# Side-chain choices in a minibinder against an actinomycete Aha1-like protein

The target was an actinomycete protein containing an Activator of Hsp90 ATPase homologue 1/2-like C-terminal domain. The site lay along an acidic helix with an exposed hydrophobic patch, extending onto nearby loops and an arginine-rich strand.

Target sequence: MPSTRVRRTLRAPRERVFRALTDPEAIATWRVPSGMAGAVHEYDARVGGRFRVSLTYDSPDRTGKSGAHTDTYHGYFAQIVPNERVVEVLEFETDDPTMRGEMTMSITLRNTDGGTALTAEHSGLPPGVDPVDNELGWNEALDRLALLVENP

Starting minibinder, 81 residues: SILEDFLRGVARVAAEARTLEELKRELARELEKFREALRQLMQRMREEGLDDDPEARRSFDEARHAYRDFKGFMRRLQAIQ

Computed backbone of the complex, before any changes:
Amino acid sequence: MPSTRVRRTLRAPRERVFRALTDPEAIATWRVPSGMAGAVHEYDARVGGRFRVSLTYDSPDRTGKSGAHTDTYHGYFAQIVPNERVVEVLEFETDDPTMRGEMTMSITLRNTDGGTALTAEHSGLPPGVDPVDNELGWNEALDRLALLVENP
Amino acid sequence: SILEDFLRGVARVAAEARTLEELKRELARELEKFREALRQLMQRMREEGLDDDPEARRSFDEARHAYRDFKGFMRRLQAIQ
Repeated sequence: MPSTRVRRTLRAPRERVFRALTDPEAIATWRVPSGMAGAVHEYDARVGGRFRVSLTYDSPDRTGKSGAHTDTYHGYFAQIVPNERVVEVLEFETDDPTMRGEMTMSITLRNTDGGTALTAEHSGLPPGVDPVDNELGWNEALDRLALLVENP
Repeated sequence: SILEDFLRGVARVAAEARTLEELKRELARELEKFREALRQLMQRMREEGLDDDPEARRSFDEARHAYRDFKGFMRRLQAIQ
């Protein structure tokens, strides 16, 4: 079962980083792949709270390998420890059997001399998700997270 | 470096390809080789605890940014008839 893990040291306190993990407007800013726009329909950041997010391609001439201009995922928060940890269980809304199934995403924050050490771990990836693309995508998202939290 | 190897491959393909179809095919092959090299680099960084090492991080980030940019370029190239 493939999993990915990405680490990043952020020059910001855990409280600021944690706020960006749990605020729907922040999510729409940093947690959106390049070339896409994000719409956050639901983001109830508490244990058992639900979320639903749609990602739409910006380019109208993208040949639809997925057959749609919008990819949507939903899930719930399995664990939230303030300033320390967010765990999500999520799945794609899809007819493609290779993309079905629940995935787990875990973000852990720890204090460091330079600010916050963030570890993002994603497990239970569907067979249709390429672990390399998933990990590279997380690095892209974390670049944007760094810009958001390191520029008060 | 894996970025330098990739760029050499791209340059070779650009010099040698004679048709748009050949260019698309050969660049896609080079991009796939680069993807695999990135996968191996990510694995080595994790196994050796280098995720926060400044030199390793910078080198990896340069390669990752180039990979993303070339994926975008390939998408636009594939749309050309």

All complexes were modelled, and all binding outcomes were predicted from them rather than measured.

At the start, binder helix 2 lay against target V132, E135 and L136. The following loop reached the strand at target R7 and T9, while helix 3 ran past target L136, N139, E140 and D143. Each trial began from the current lead, meaning the best design up to that point.

## Helix 3 and the loop before it

In trial 1, predicted affinity for the target after R64Q was reduced. Binder R64 had rested against target L136 and N139 and formed salt bridges with E140 and D143. Neutral glutamine cannot form those bridges, which may have mattered in this background, but the variant could not be placed reliably on the target.

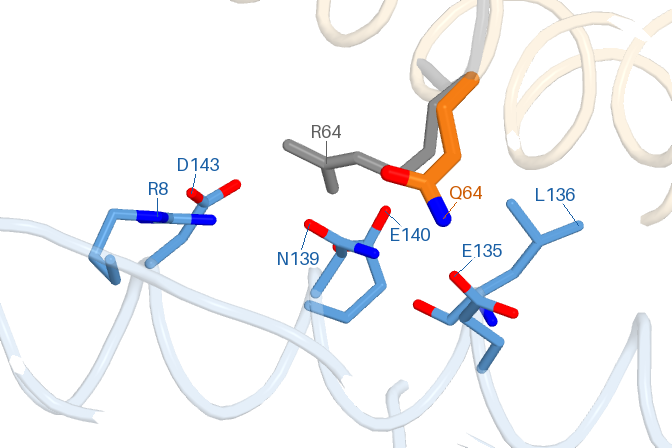
R64Q overlaid on the earlier pose near target L136, N139, E140 and D143, with the old side chain gray, the new one orange and target residues blue. Each close-up shows one of several predicted models, with close polar atoms joined by dashes; the text follows the consensus of the predictions, so the two can differ.

In trial 2, the modelled interaction of the D51E/R68F variant gained strength over the current lead. In the binder loop, E51 turned a simple contact with target R7 into a salt bridge, plausibly through its longer reach. On helix 3, F68 exchanged the arginine's bridge to target E140 for packing against L136 and G137, where glycine leaves room for a ring. Binder L38 also met target L136 and binder R57 paired with D143, although H65 lost its hydrogen bond to that aspartate. Both substitutions were carried forward, their separate contributions unknown.

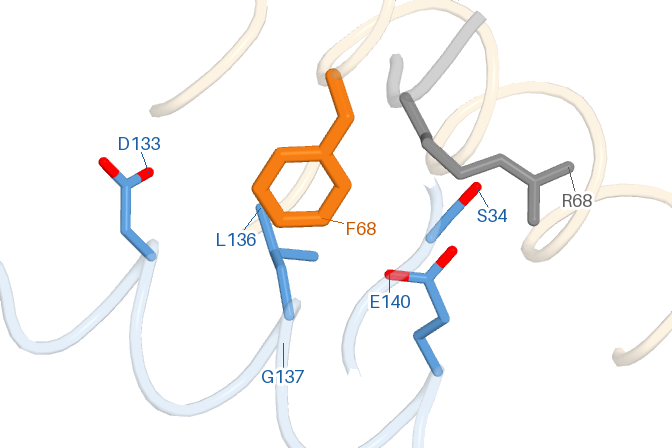
R68F beside target L136, G137 and E140.

## Helix 2 and the start of helix 3

Trial 3 combined R35K with M42L, and predicted affinity went far down. Binder R35 had bridged target D130 and D133, while M42 had lain against target E135 and L136. No dependable binding arrangement emerged, and this trial alone could not apportion the loss.

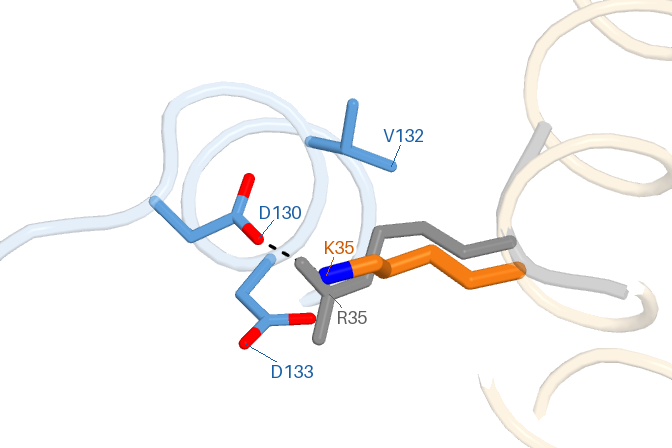
R35K beside target D130, V132 and D133.

Predicted affinity after M42S, in trial 4, was greatly reduced. The variant's placement was uncertain, but serine is short and polar, so it probably could not cover target L136 and the carbon stem of E135 as methionine had.

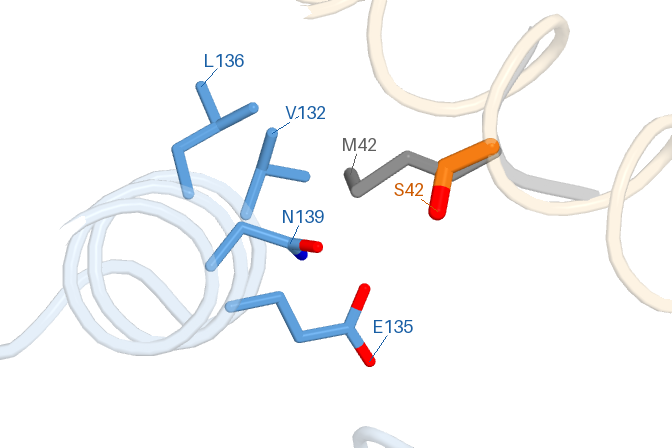
M42S overlaid on the earlier pose near target V132, E135 and L136.

In trial 5, the R35K/R39K variant kept roughly the predicted binding strength of the current lead. Binder K35 retained the salt bridge to target D130 but not to D133, and both lysines lay against target V132 as the arginines had. Either residue type offers a carbon chain for such packing. The pair was not adopted.

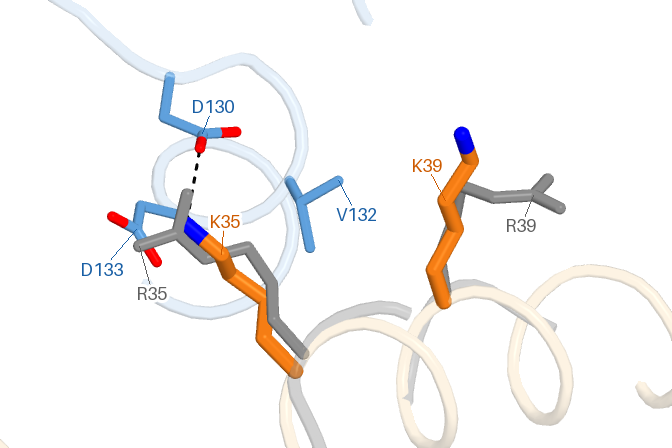
R35K and R39K beside target D130, V132 and D133.

Trial 6, R57P, sent computed affinity sharply down. Binder R57 had hydrogen-bonded to target N139 and bridged D143, despite sitting near the positive target R8. Proline offers neither interaction and may also have distorted helix 3, though the modelled complex was too uncertain to confirm this.

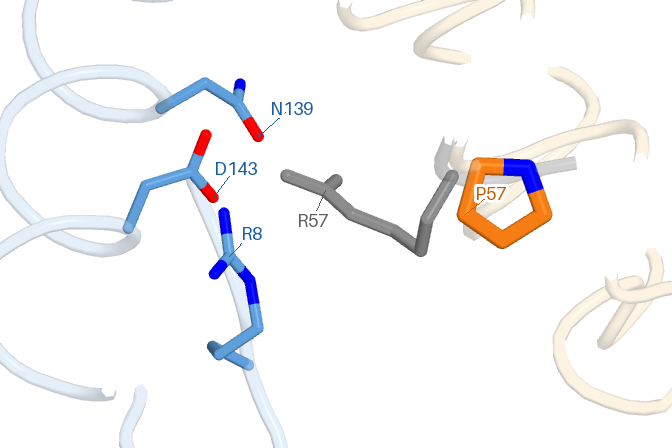
R57P overlaid on the earlier pose near target R8, N139 and D143.

In trial 7, predicted affinity after R35K alone was improved, and the substitution was kept. Lysine held on to target D130 and V132 while giving up the bridge to D133, so the contacts did not explain the gain. By comparison, M42L was the likely cause of the loss in trial 3, and R39K appeared to have cancelled the benefit in trial 5.

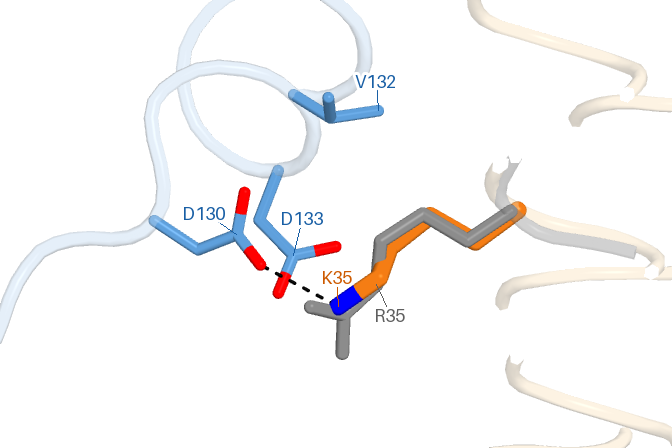
R35K with target D130, V132 and D133.

## Around target D133 and L136

In trial 8, the modelled interaction of the R64A variant lost much of its strength against the current lead. Binder R64 had contacted target L136, N139 and E140 and bridged D143, whereas alanine only grazed L136. A new contact between binder R75 and target Y57 did not compensate. As with glutamine, the result suggested that the arginine mattered with its neighbours as they then stood.

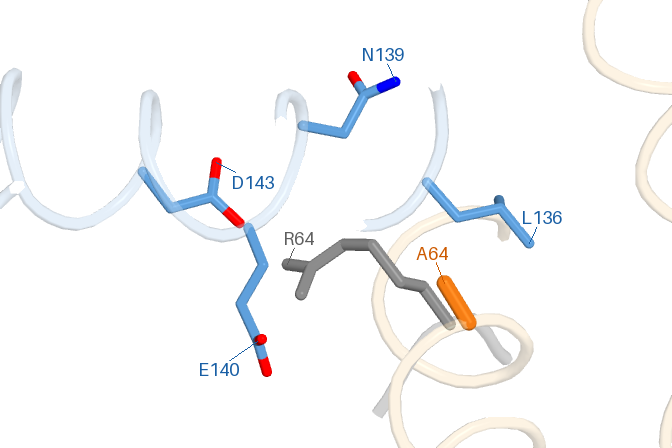
R64A beside target L136, N139, E140 and D143.

With K71W in trial 9, predicted affinity fell steeply. Binder K71 had formed a salt bridge with target D133, and the tryptophan variant had no trustworthy fit on the target. Lost charge pairing and added bulk were both plausible causes.

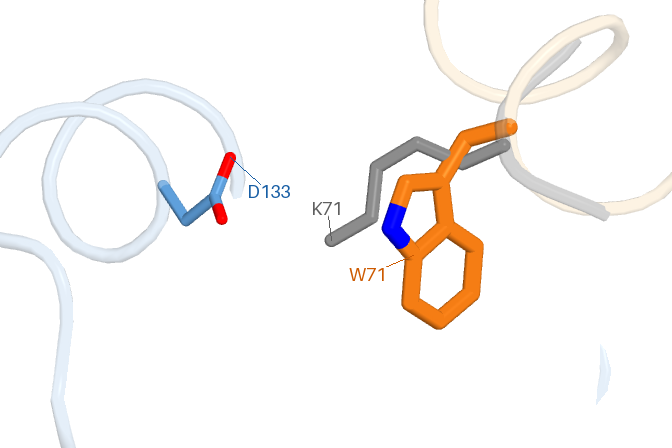
K71W overlaid on the earlier pose near target D133.

In trial 10, expected affinity after M42L and F68R was greatly reduced. Binder L42 only brushed target E135 and no longer reached L136. Binder R68 regained its bridge to target E140 and touched S34, but left L136 and G137. With binder L38 also losing L136, thinner coverage of that leucine was a reasonable explanation, although neither substitution was isolated here.

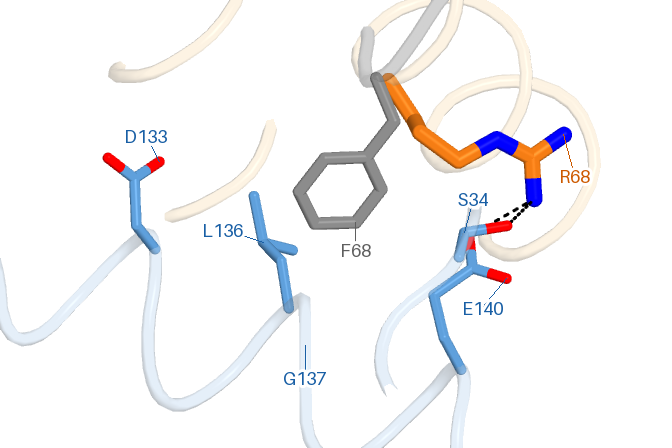
F68R beside target S34, L136, G137 and E140.

## The binder loop and the length of helix 3

In trial 11, the D52L/R75K variant lost predicted binding strength against the current lead. Binder D52 had bridged target R7 and hydrogen-bonded to both the side chain and backbone of T9, whereas leucine made no lasting contact. Nor did K75, which replaced an arginine that had only skimmed target Y57. The binder shifted, and its R46 lost a bridge to target E135. Losing the loop's polar anchor seemed the likelier cause, but it was not tested separately.

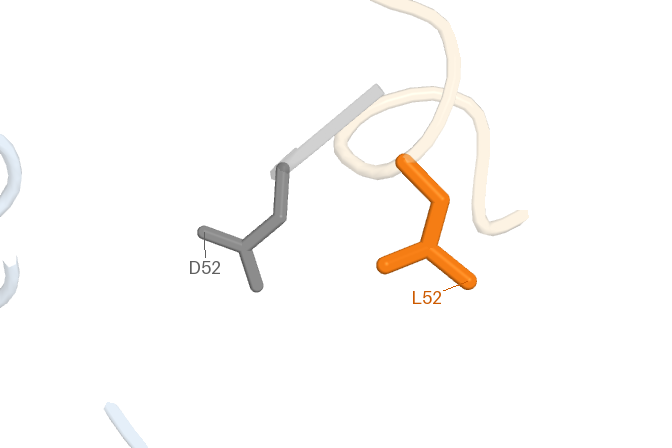
D52L with the old binder overlaid on the new pose and no target residue near enough to draw.

Trial 12, F60L, moved predicted affinity up, and the substitution was carried forward. Phenylalanine had touched target L136 and N139, while leucine touched only N139. Nearby, binder R64 left N139 and switched its salt bridge from target D143 to E140, and binder K35 and Y67 gained packing against target D130 and D133, respectively. The smaller side chain may have let the helices settle more comfortably.

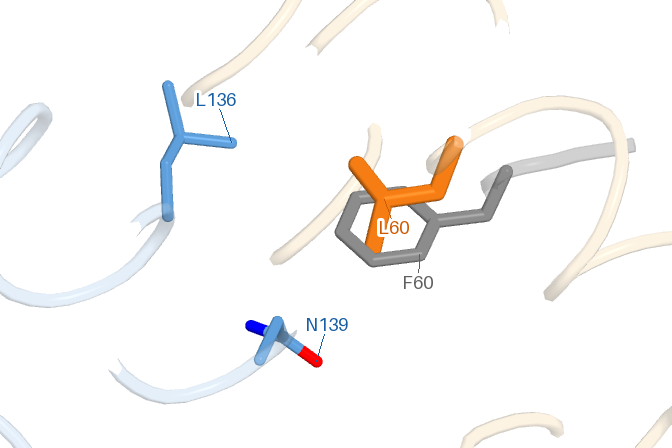
F60L beside target L136 and N139.

In trial 13, computed affinity after D61Y and R64G was improved, and both were kept. Binder D61 had held a negative charge near target D143, and tyrosine removed that charge while making only marginal contact. Glycine gave up the arginine's packing and its bridge to target E140, but binder H65 and F68 now lay against E140, and F68 also gained contact with G137. Relieved repulsion and closer packing may explain why the arginine was dispensable here, unlike in trials 1 and 8. The background had also changed, so glycine itself could not be credited.

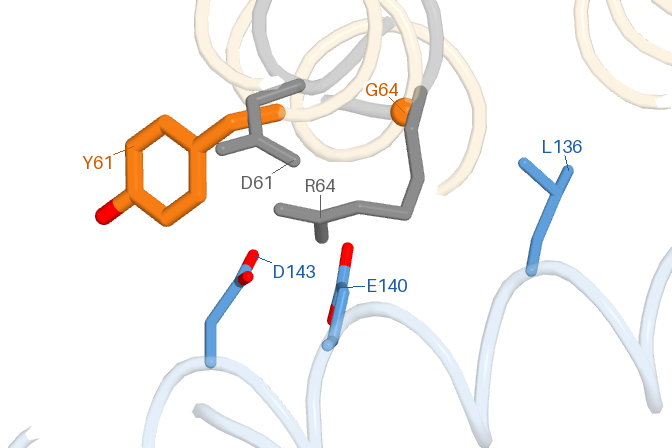
R64G and D61Y beside target L136, E140 and D143.

In trial 14, the modelled interaction of the Y67H/D69H variant was weaker than that of the current lead. Binder Y67 had hydrogen-bonded to target D133 and rested against D133 and L136, which the shorter histidine scarcely reached. Binder F68 also lost L136. Position 69 had no consistent target contact before or after, making Y67H the more likely cause.

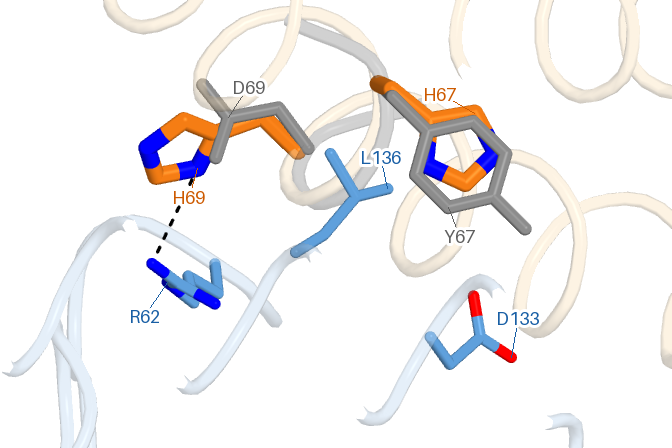
Y67H and D69H with target R62, D133 and L136.

Trial 15 paired R46K with R57Y, and predicted affinity went far down. Binder K46 kept the bridge to target E135 and added a hydrogen bond to the backbone of target R5. The new tyrosine hydrogen-bonded to target R8 and D143, but the arginine's salt bridge to D143 and hydrogen bond to N139 were gone. Binder H65 and F68 also left target E140. These losses may have outweighed the new bonds, though the two substitutions could not be judged individually.

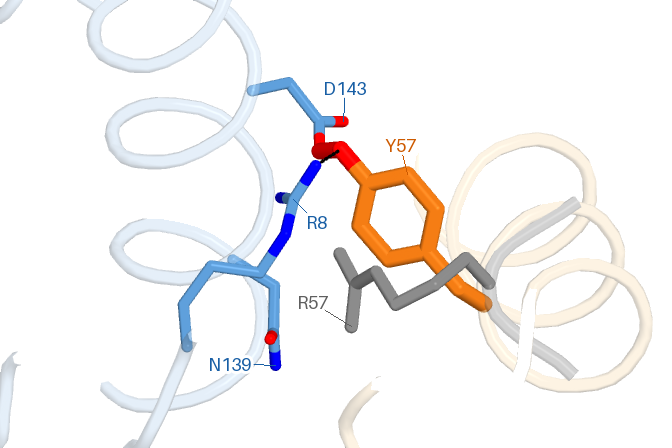
R57Y beside target R8, N139 and D143.

In trial 16, predicted affinity after R75S was essentially unchanged. Neither side chain held a persistent target contact, consistent with a position outside the working interface. The current lead kept R75.

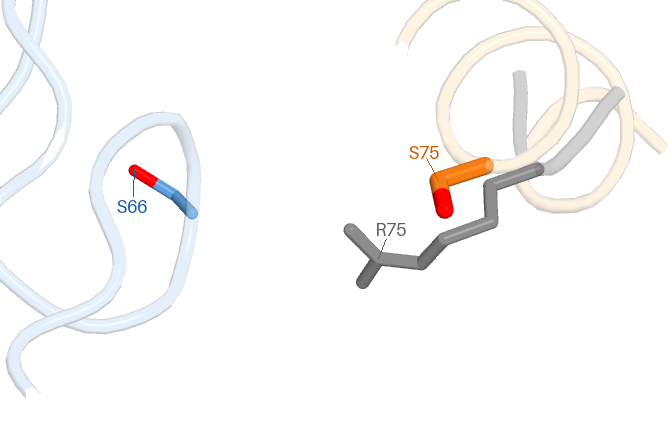
R75S with target S66.

In trial 17, the D52E/K71R variant lost a great deal of predicted binding strength against the current lead. Binder E52 kept the hydrogen bond to the backbone of target T9, but lost the one to its side chain and the packing against R8. Binder R71 preserved the bridge to target D133. Glutamate may have been too long for the strand, but these modest contact changes did not fully explain so large a drop or exclude a cost from K71R.

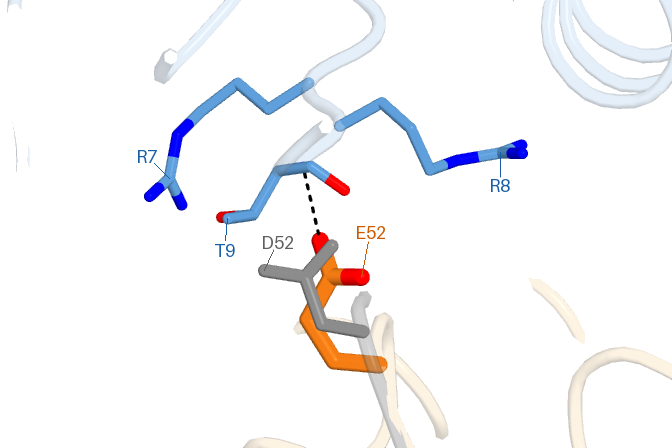
D52E beside target R7, R8 and T9.

## The whole interface

The best design came from trial 13 and carried R35K, D51E, F60L, D61Y, R64G and R68F. Its predicted binding was far better than that of the start, and its interface was modelled with confidence.

Final sequence: SILEDFLRGVARVAAEARTLEELKRELARELEKFKEALRQLMQRMREEGLEDDPEARRSLYEAGHAYFDFKGFMRRLQAIQ

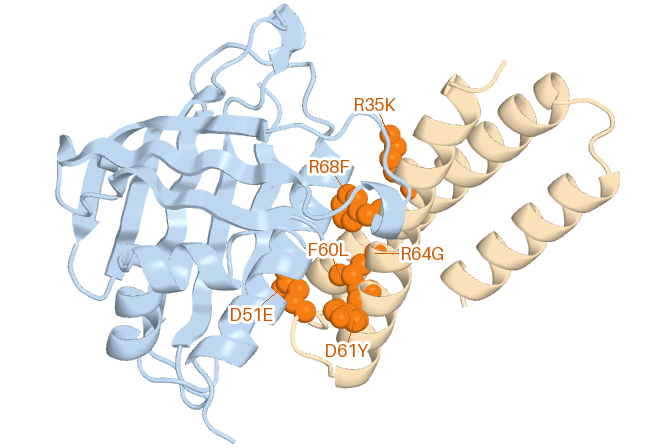
The final complex, with the target pale blue, the binder pale orange and side chains that differ from the start as orange spheres.

The predictions favored hydrophobic cover over target L136 and G137, supplied by binder L38, an unbranched methionine at 42 and aromatic rings at 67 and 68, with leucine preferred to phenylalanine at 60. Around that patch, they favored positive side chains facing the target's acids: binder K35 at D130, R46 at E135, R57 at D143 and K71 at D133, with R39 lying against target V132. At the target's basic strand they favored an acidic binder loop, with glutamate at 51 reaching R7 and the shorter aspartate at 52 hydrogen-bonding to T9.

Variants that shortened or branched binder position 42, removed the charge at 57 or 71, or replaced D52 or Y67 were all predicted to bind less well, although several carried a second substitution. Position 64 appeared to depend on context: giving up its arginine was favored only as glycine alongside Y61, with L60 already in place.